# Binding Restriction Endonuclease Subunit S, Mutant by Mutant

Target, restriction endonuclease subunit S from Bacillota (possibly one domain of it): MAKYEDPVETPHGGYIRLGIRSHAKGTFHEYVEPGHELETAKMHRVATNKLIFNITFAWEHAVAIANENDAGKLVSHRFPQFTLLESLRPEFLKYVILDEGFHHNLYLASPGGAGRNRVLKIEEALDYPIYYPSLEEQHKIGGLLNKLNDLITLHQRKLDKLKIIKKSFLEKMFV

Starting minibinder, 79 residues, and the first running best: GDEERQALNSWIVRELNGSIAALEAGLAEVQKPIRELTNKGGRLLSEDQTIRLQKIVEKRLKDAIAANKEFRAIVRADM

Structure prediction before any mutation:
């Protein structure tokens, strides 16, 4: 994998930054108001389908594959991005990085003892062997897993909505 | 009234039954050996990695099924 950089001058009129949740729970976005920007002169634009780490929290599994909604968001140098090999599909890799073996490798590559200033050593993290099938097989496996995750998300949202509807009905009955 | 409550509860149960059926179908699909989906050319995922990928999604499916069944039981108790 090759390091990817898209530097820009740090905006001073407000910008949206990308963060990475610990435990491989994905990305999030946060508005940075004017006057609260980082002191660095340059930031980096996030690009779709890059492997991205938060090197400060990688030991807690702060890693993601950037999605289309992440593109154009800004990160500091603490969020290095990597272009995938042409033989390795993002739709497959995004499940591989959830693996506990991948997490353990990030932990081992983040020296510093007992939680003190653990910073990921990129070269060690990227030495983790990833065995991957053909592009056709990666497409099939990634497609199946995406379909099932979409199914789970859909029905979690439906369940939440049904709970709200039931609760609202009961509240109307007791007013 | 009571008729409105029962109609709501009956509708919720039907929606939950649909969700449970869809999730159970997904669970059956993920429990097939992933090895059936991979090429045997010398760059396959390790058997351990394959099993771990299956279990990540399998656990989430089982948890989703259980959550829907739990709420279904609560609604049925109100019927």
């Amino acid at each position: 994998m090759a390091k990817y950089e898209d530097p820009v001058e740090t905006p001073h009129g407000g910008y949206i930054r990308l963060g990475i949740r610990s435990h491989a729970k994905g990305t999030f976005h946060e508005y940075v108001e004017p006057g609260h920007e980082l002191e660095t002169a340059k930031m980096h634009r996030v690009a779709t389908n890059k492997l991205i780490f938060n090197i400060t929290f990688a030991w807690e599994h702060a890693v993601a594959i950037a999605n289309e909604n992440d593109a154009g968001k800004l990160v500091s140098h603490r969020f290095p991005q990597f272009t995938l090999l042409e033989s390795l599909r993002p739709e497959f890799l995004k499940y591989v990085i959830l693996d506990e073996g991948f997490h353990h490798n990030l932990y081992l590559a983040s020296p510093g003892g007992a939680g003190r200033n653990r910073v990921l050593k990129i070269e060690e993290a990227l030495d983790y062997p990833i065995y991957y099938p053909s592009l056709e097989e990666q497409h099939k496996i990634g497609g199946l897993l995406n379909k099932l995750n979409d199914l789970i998300t859909l029905h979690q949202r439906k369940l939440d909505k049904l709970k709200i509807i039931k609760k609202s009905f009961l509240e109307k009955m007791f007013v | 009234g009571d008729e409105e409550r029962q109609a709501l509860n009956s509708w919720i149960v039907r929606e939950l039954n649909g969700s449970i059926a869809a999730l159970e179908a997904g669970l059956a699909e993920v429990q097939k050996p992933i090895r059936e989906l991979t090429n045997k050319g010398g760059r396959l995922l390790s058997e351990d990695q394959t099993i771990r990928l299956q279990k990540i999604v399998e656990k989430r499916l089982k948890d989703a099924i259980a959550a829907n069944k739990e709420f279904r039981a609560i609604v049925r108790a109100d019927m």

Every structure and every binding effect discussed here is computed, not measured in a laboratory.

## K40Y + A67K

Q: K40 lies in the binder's loop between its two helices, and A67 lies on helix 2. In what direction, if any, would K40Y + A67K move binding to the target?

A: No direction; it is predicted to stay put, and the running best stands. K40 has no steady partner on the target, and Y40 only grazes the target's E137. A67 makes slight contact with the target's L159, and K67 does the same. The likely reason is simple: neither mutation adds or removes a substantial contact.

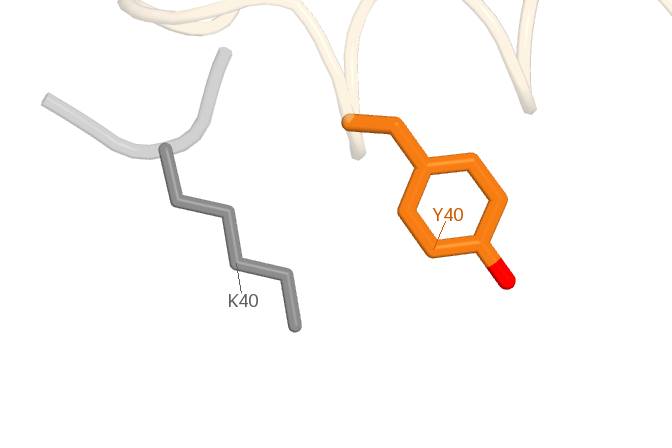
K40Y, with the old binder laid onto the new pose; the old side chain is gray, the new one orange and target residues blue, though none is close enough to be drawn. The close-ups each come from a single predicted structure, whose polar contacts are dashed; some don't hold up in repeat predictions, and the text doesn't count them.

## R43V + R52M

Q: R43 is in the binder's loop and R52 is on helix 2. Tell me whether the R43V + R52M variant gains or loses affinity for the target.

A: Neither; predicted affinity is about unchanged, and the running best stays. R43 lightly touches the target's Y131, Y132 and P133, while V43 settles against P133. R52 forms a salt bridge with the target's D99. M52 still lies against D99 but, being uncharged, cannot keep that bridge. Perhaps the nonpolar contact at P133 offsets the lost charge pair, but the two mutations arrive together and cannot be separated.

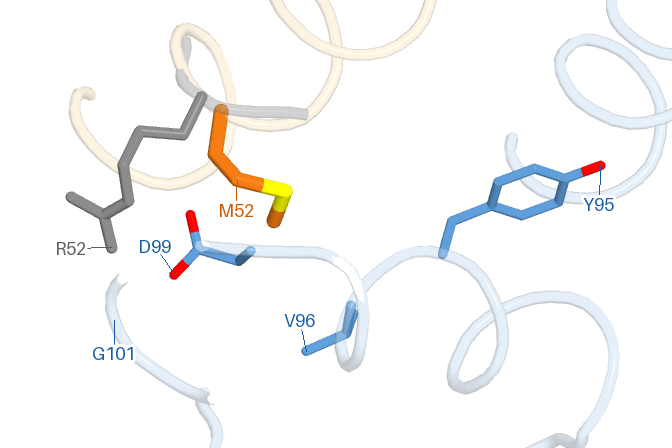
R52M, with the target's Y95, V96, D99 and G101.

## L16K + I34L + Q49F + L61I

Q: L16 and I34 sit on the binder's helix 1, Q49 and L61 on helix 2. How does L16K + I34L + Q49F + L61I change affinity for the target?

A: It probably lowers it, and the running best is kept. L16 packs against the target's L162, but K16 only brushes L159. L34 trades I141 for F92, Y95 and V96. F49 loses the light contacts Q49 makes with Y128, P129 and Y131, and I61 moves from I152 to L151. A charged lysine replacing a greasy leucine at 16 is a plausible contributor. Still, the whole pose shifts, so no single mutation can be blamed.

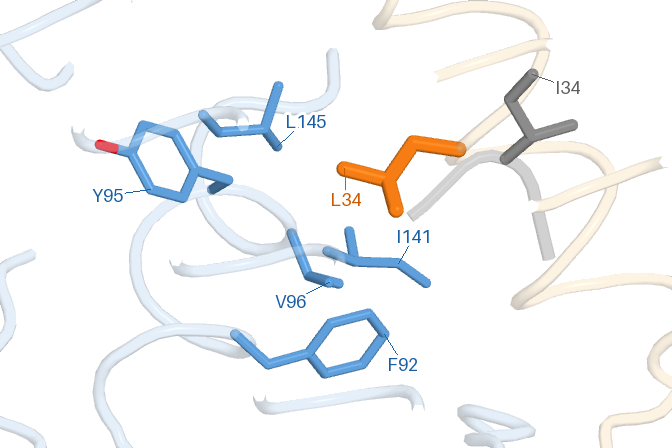
I34L, with the old binder laid onto the new pose and the target's F92, Y95, V96, I141 and L145.

## R5D + A73R

Q: R5 is near the start of the binder's helix 1, and A73 is near the end of helix 2. In what direction, if any, would R5D + A73R move binding to the target?

A: No direction, according to the prediction, so the running best does not change. R5 packs on the target's F169 and M173, whereas D5 barely reaches F169. Position 73 has no steady contact with either residue. Elsewhere, the binder's unmutated L53 picks up the target's V96. The inference is that R5's packing contributes little to predicted binding, since losing most of it costs nothing visible.

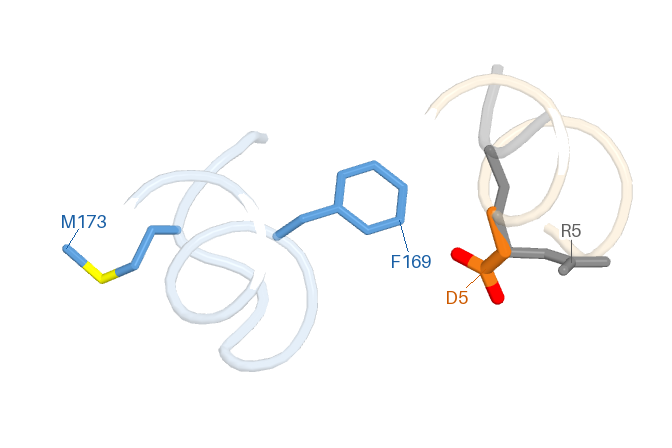
R5D, with the target's F169 and M173.

## N9Y + R43K + L61K + F71H

Q: Here helix 1 changes at N9, the loop at R43, and helix 2 at L61 and F71. Tell me whether the N9Y + R43K + L61K + F71H variant gains or loses affinity for the target.

A: It loses affinity, by a large predicted margin, and the running best survives. The model finds no trustworthy placement for this mutant, so its new contacts cannot be read. What is at stake is clear: N9 hydrogen-bonds to the target's K166, R43 lightly touches Y131, Y132 and P133, L61 packs on I152, and F71 packs on L159, L162, K163 and K166. One likely strain is K61, which brings charge to a spot where leucine meets a nonpolar isoleucine, but four mutations share the result.

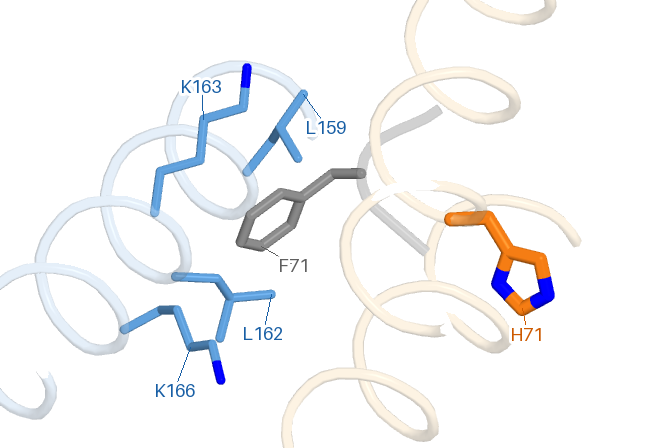
F71H, with the variant laid onto the earlier design's pose and the target's L159, L162, K163 and K166.

## E29I + G41K + L53Q + F71Y

Q: E29 is on the binder's helix 1, G41 in the loop, and L53 and F71 on helix 2. How does E29I + G41K + L53Q + F71Y change affinity for the target?

A: It probably raises it, and this mutant becomes the running best. E29 lightly touches the target's L144; I29 lightly touches both L144 and L148. Position 41 has no steady contact before or after. Q53 keeps Y95 and adds V96, while Y71 keeps L159 and K163 but gives up L162 and K166. Unmutated binder residues also gain: L45 and S46 reach Y131, and Q49 reaches V96. A nonpolar isoleucine plausibly suits the target's leucines better than a charged glutamate does, but the credit belongs to the group.

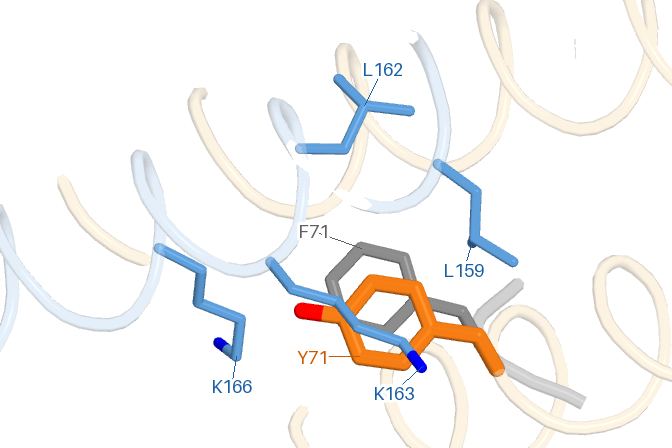
F71Y, with the target's L159, L162, K163 and K166.

## E15R + L23I + S46D + R52K

Q: E15 and L23 are on the binder's helix 1, S46 and R52 on helix 2. In what direction, if any, would E15R + L23I + S46D + R52K move binding to the target?

A: No clear direction is predicted, and the running best remains. E15 has a salt bridge with the target's K158; R15 puts like charge nearby, though it still packs on L162. I23 keeps H155 but loses L151 and I152. K52 gives up R52's salt bridge with D99 for a faint touch. Against that, D46 spreads from Y131 onto Y132 and P133, and the binder's Y71 gains L162. Those gains may balance the losses, though the contacts alone cannot prove it.

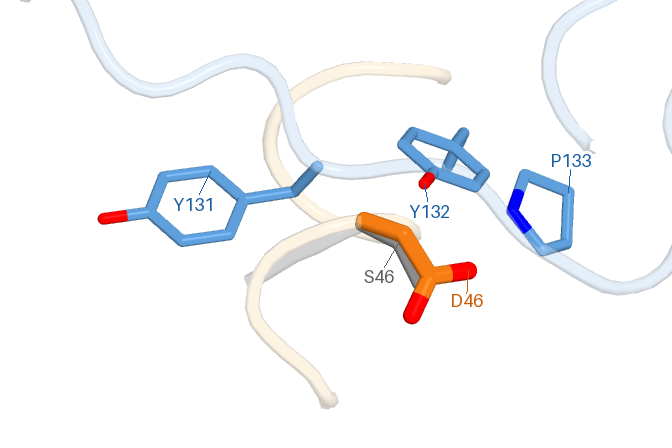
S46D, with the target's Y131, Y132 and P133.

## A21E + V30I + L45D + Q49T

Q: A21 and V30 belong to the binder's helix 1, L45 and Q49 to helix 2. Tell me whether the A21E + V30I + L45D + Q49T variant gains or loses affinity for the target.

A: Neither; predicted affinity is about the same, and the running best holds. Position 21 has no steady contact either way, V30 and I30 both pack on the target's L148, and L45 and D45 both pack on Y131. Q49 packs on V96 and Y131, and its side chain hydrogen-bonds to Y131's backbone. T49 loses the packing but keeps the bond, plausibly because it is smaller yet still polar. Nearby, the binder's S46 swaps Y131 for Y132 and P133, and Q53 gains F92.

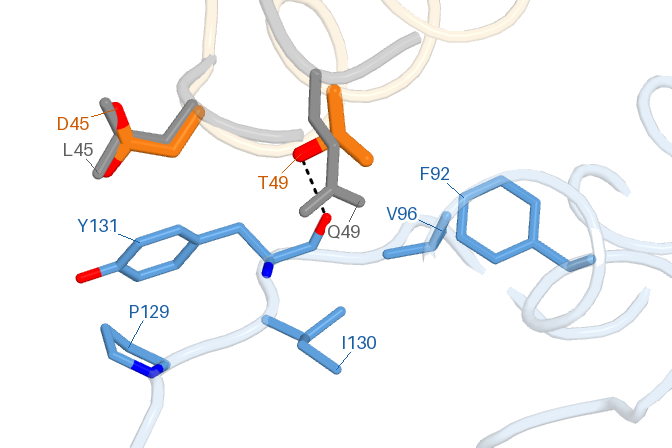
Q49T and L45D, with the target's F92, V96, P129, I130 and Y131.

## L8K + L45H + Q49R + N68F

Q: L8 is on the binder's helix 1; L45, Q49 and N68 are on helix 2. How does L8K + L45H + Q49R + N68F change affinity for the target?

A: It probably lowers it sharply, so the running best is untouched. Again no reliable pose emerges, and only the old contacts can be described. L8 packs on the target's K166 and F169, L45 on Y131, and N68 on L159, while Q49 packs on V96 and Y131 and bonds to Y131's backbone. K8 would bring a positive charge towards the positive K166, a likely handicap, but the other three mutations may matter as much.

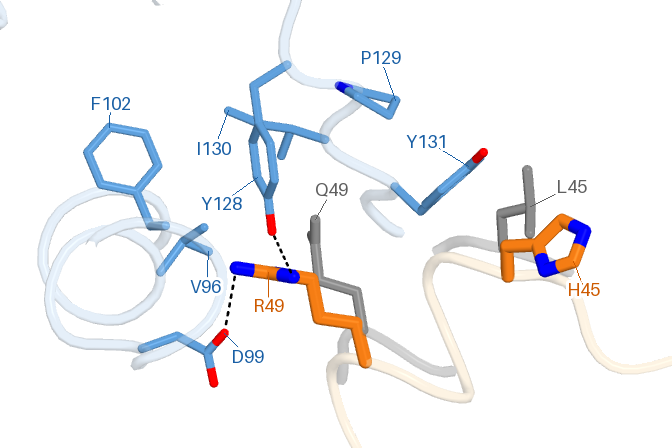
Q49R and L45H, with the target's V96, D99, F102, Y128, P129, I130 and Y131.

## I20L + Q49T + Q53L + N68T

Q: I20 is on the binder's helix 1, and Q49, Q53 and N68 are on helix 2. In what direction, if any, would I20L + Q49T + Q53L + N68T move binding to the target?

A: Downward, and steeply, says the prediction; the running best stays. Position 20 has no steady contact before or after. T49 only skims the target's V96, losing Y131 and the hydrogen bond to its backbone. L53 gains F92 and L145 alongside Y95 and V96, while T68 weakens the hold on L159. Among unmutated binder residues, R60 gains I152, T50 loses I141 and V57 loses Y95. The lost polar contact at 49 may contribute, but the contacts do not fully explain so large a drop.

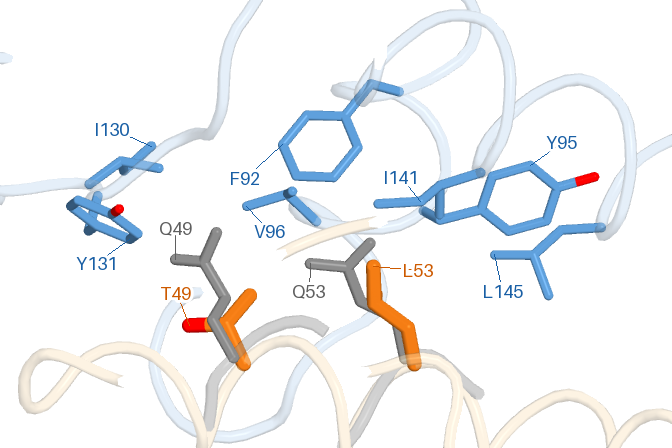
Q53L and Q49T, with the target's F92, Y95, V96, I130, Y131, I141 and L145.

## I12P + L16Y + Q53F + A64V

Q: I12 and L16 are on the binder's helix 1, Q53 and A64 on helix 2. Tell me whether the I12P + L16Y + Q53F + A64V variant gains or loses affinity for the target.

A: It loses affinity, by a wide predicted margin, and the running best carries on. The mutant has no dependable pose. Before the change, I12 packs on the target's L162 and K166, L16 on L162, and Q53 on Y95 and V96, while A64 lightly touches I152. Proline tends to disrupt helices, so P12 is a likely culprit, though the result belongs to all four mutations.

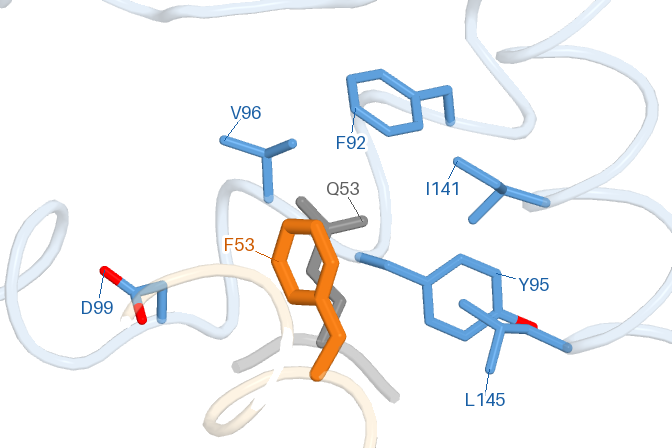
Q53F, with the target's F92, Y95, V96, D99, I141 and L145.

## A21E + N68I

Q: A21 is on the binder's helix 1 and N68 on helix 2. How does A21E + N68I change affinity for the target?

A: It probably lowers it, and the running best is retained. The mutated positions explain little: 21 has no steady contact, and both N68 and I68 pack on the target's L159. The changes lie elsewhere on the binder. I29 and L37 gain L144, and T38 gains I141, but E15 loses L162, and Q49 loses both V96 and its hydrogen bond to Y131's backbone. That lost bond may be part of the cost.

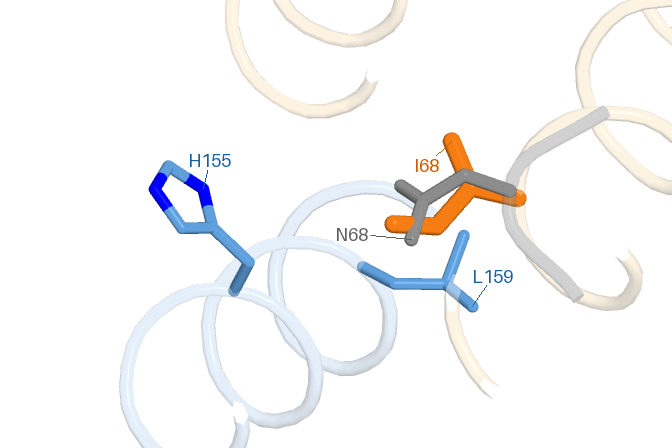
N68I, with the target's H155 and L159.

## N9E + L61K

Q: N9 is on the binder's helix 1 and L61 on helix 2. In what direction, if any, would N9E + L61K move binding to the target?

A: Downward, by a large predicted step, and the running best is unchanged. No credible pose is found. N9 hydrogen-bonds to the target's K166, and L61 packs on I152. An acidic E9 has a charge that suits K166, so the likelier problem is K61, a charged replacement for leucine beside a nonpolar residue. This pair does not isolate it, however.

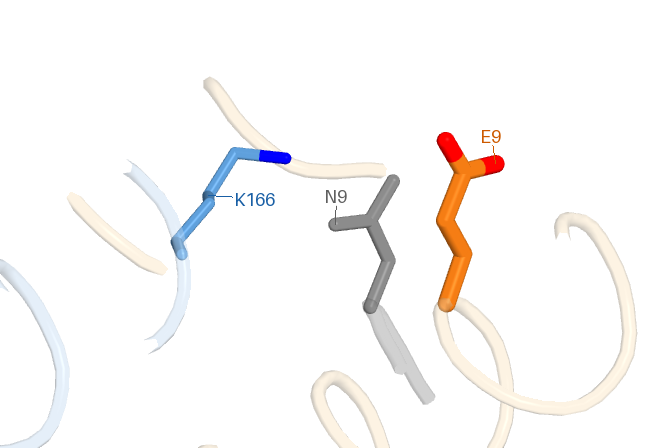
N9E, with the variant laid onto the earlier design's pose and the target's K166.

## A64Q + N68I

Q: Both residues are on the binder's helix 2. Tell me whether the A64Q + N68I variant gains or loses affinity for the target.

A: Neither; the prediction is roughly level, and the running best stays. A64 just touches the target's I152, while Q64 packs on I152 and Q156 and hydrogen-bonds to Q156. I68 makes only light contact with H155 and L159, where N68 packs on L159. The longer, polar Q64 may compensate for the weaker hold at 68.

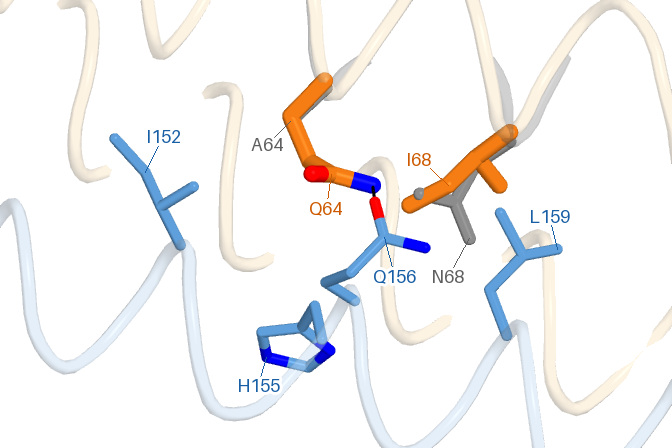
A64Q and N68I, with the target's I152, H155, Q156 and L159.

## S46H + Q49S + Q54I + A64F

Q: All four positions are on the binder's helix 2. How does S46H + Q49S + Q54I + A64F change affinity for the target?

A: It probably lowers it, leaving the running best in place. H46 extends from the target's Y131 to Y132 and P133, and F64 packs on H155, Q156 and L159. Position 54 only touches L145 either way. S49, though, loses all of Q49's steady contacts with V96 and Y131, and the binder's V57 loses Y95. Serine is probably too short to replace glutamine here, though the four mutations cannot be told apart.

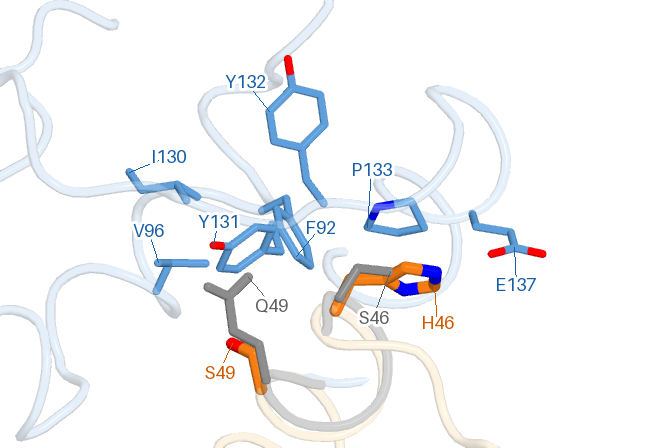
S46H and Q49S, with the target's F92, V96, I130, Y131, Y132, P133 and E137.

## L45D + Q53L

Q: Both residues are on the binder's helix 2, and Q53L restores the starting design's leucine. In what direction, if any, would L45D + Q53L move binding to the target?

A: Upward, the prediction says, and this mutant becomes the running best. D45 packs on the target's Y131, just as L45 does. L53 keeps Y95 and V96 and adds F92. Nearby on the binder, S46 gains Y132 and P133 and I56 gains D99, while Q49 loses its hydrogen bond to Y131's backbone. Nonpolar leucine probably suits F92 and V96 better than polar glutamine does, but the gain belongs to the pair.

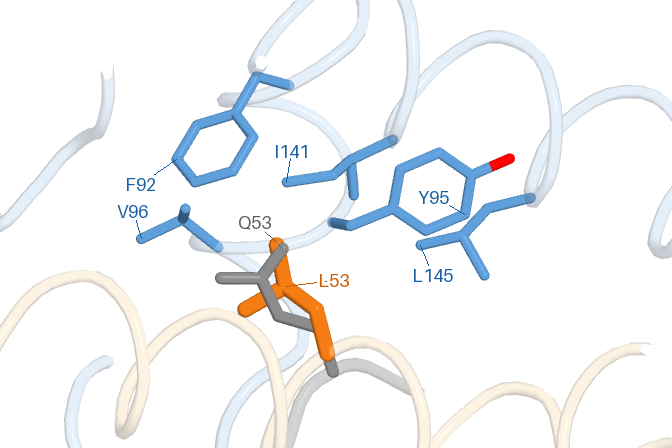
Q53L, with the target's F92, Y95, V96, I141 and L145.

## R5W + I12W

Q: Both residues are on the binder's helix 1. Tell me whether the R5W + I12W variant gains or loses affinity for the target.

A: Neither; predicted affinity is about the same, and the running best is not replaced. W5 adds the target's K166 and L170 to R5's F169 and M173. W12 keeps K166 but trades L162 for I165. Meanwhile the binder's W11 loses I165 and E15 loses its packing on K158. The large aromatic side chains seem to exchange contacts as much as add them.

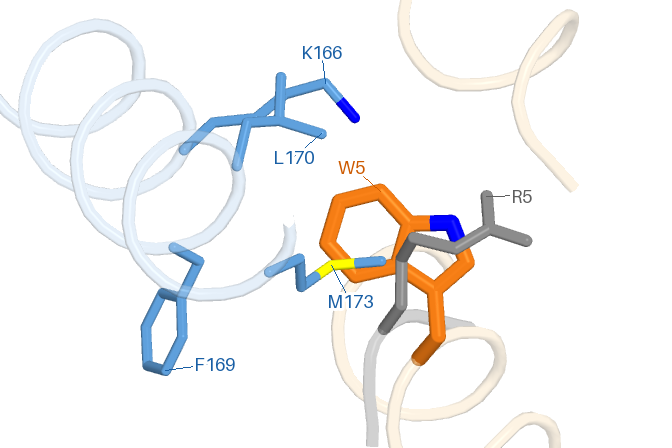
R5W, with the target's K166, F169, L170 and M173.

## The Overall Best

The L45D + Q53L mutant finishes as the best design, predicted to bind far better than the start. It differs from the start by E29I, G41K, L45D and F71Y; position 53 is leucine in both.

Final design: GDEERQALNSWIVRELNGSIAALEAGLAIVQKPIRELTNKKGRLDSEDQTIRLQKIVEKRLKDAIAANKEYRAIVRADM

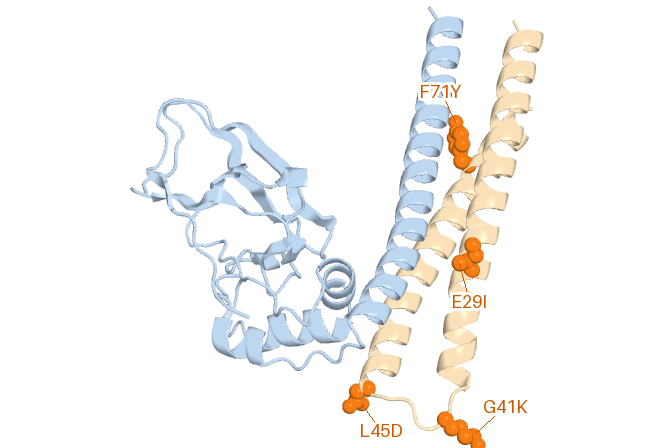
The whole final complex, target pale blue and binder pale orange, with the side chains that differ from the start as orange spheres.

## What This Target Wants from a Binder

The predictions favor two helices with nonpolar side chains facing the target's greasy surface. On helix 1, L8, I12 and L16 meet L162 and F169. On helix 2, L53 meets F92, Y95 and V96, and L61 meets I152. Position 71 carries an aromatic ring against L159, L162 and K163, with tyrosine part of one improvement.

Leucine at 61 has the most consistent support: lysine there appears in two mutants with large predicted losses, and isoleucine in one with a plain loss, though always with other mutations. Leucine at 53 is favored more cautiously, because it also appears in a mutant that falls far.

Around the rim, polar and charged side chains match the target's own: N9 and D78 with K166, E15 with K158, R52 with D99. The pairs at 15 and 52 look helpful rather than essential, since mutants lacking them can hold level. Near Y131, aspartate is accepted at 45 and 46. Glutamine at 49 is a sensible default; serine, arginine and phenylalanine appear only in losing mutants, and threonine gives mixed results.

What to avoid, on this evidence, is lysine at 8, 16 or 61, and proline within helix 1, with the caution that none was tried alone. Positions 5, 40, 67 and 73 look tolerant, so changes there are expected to matter little.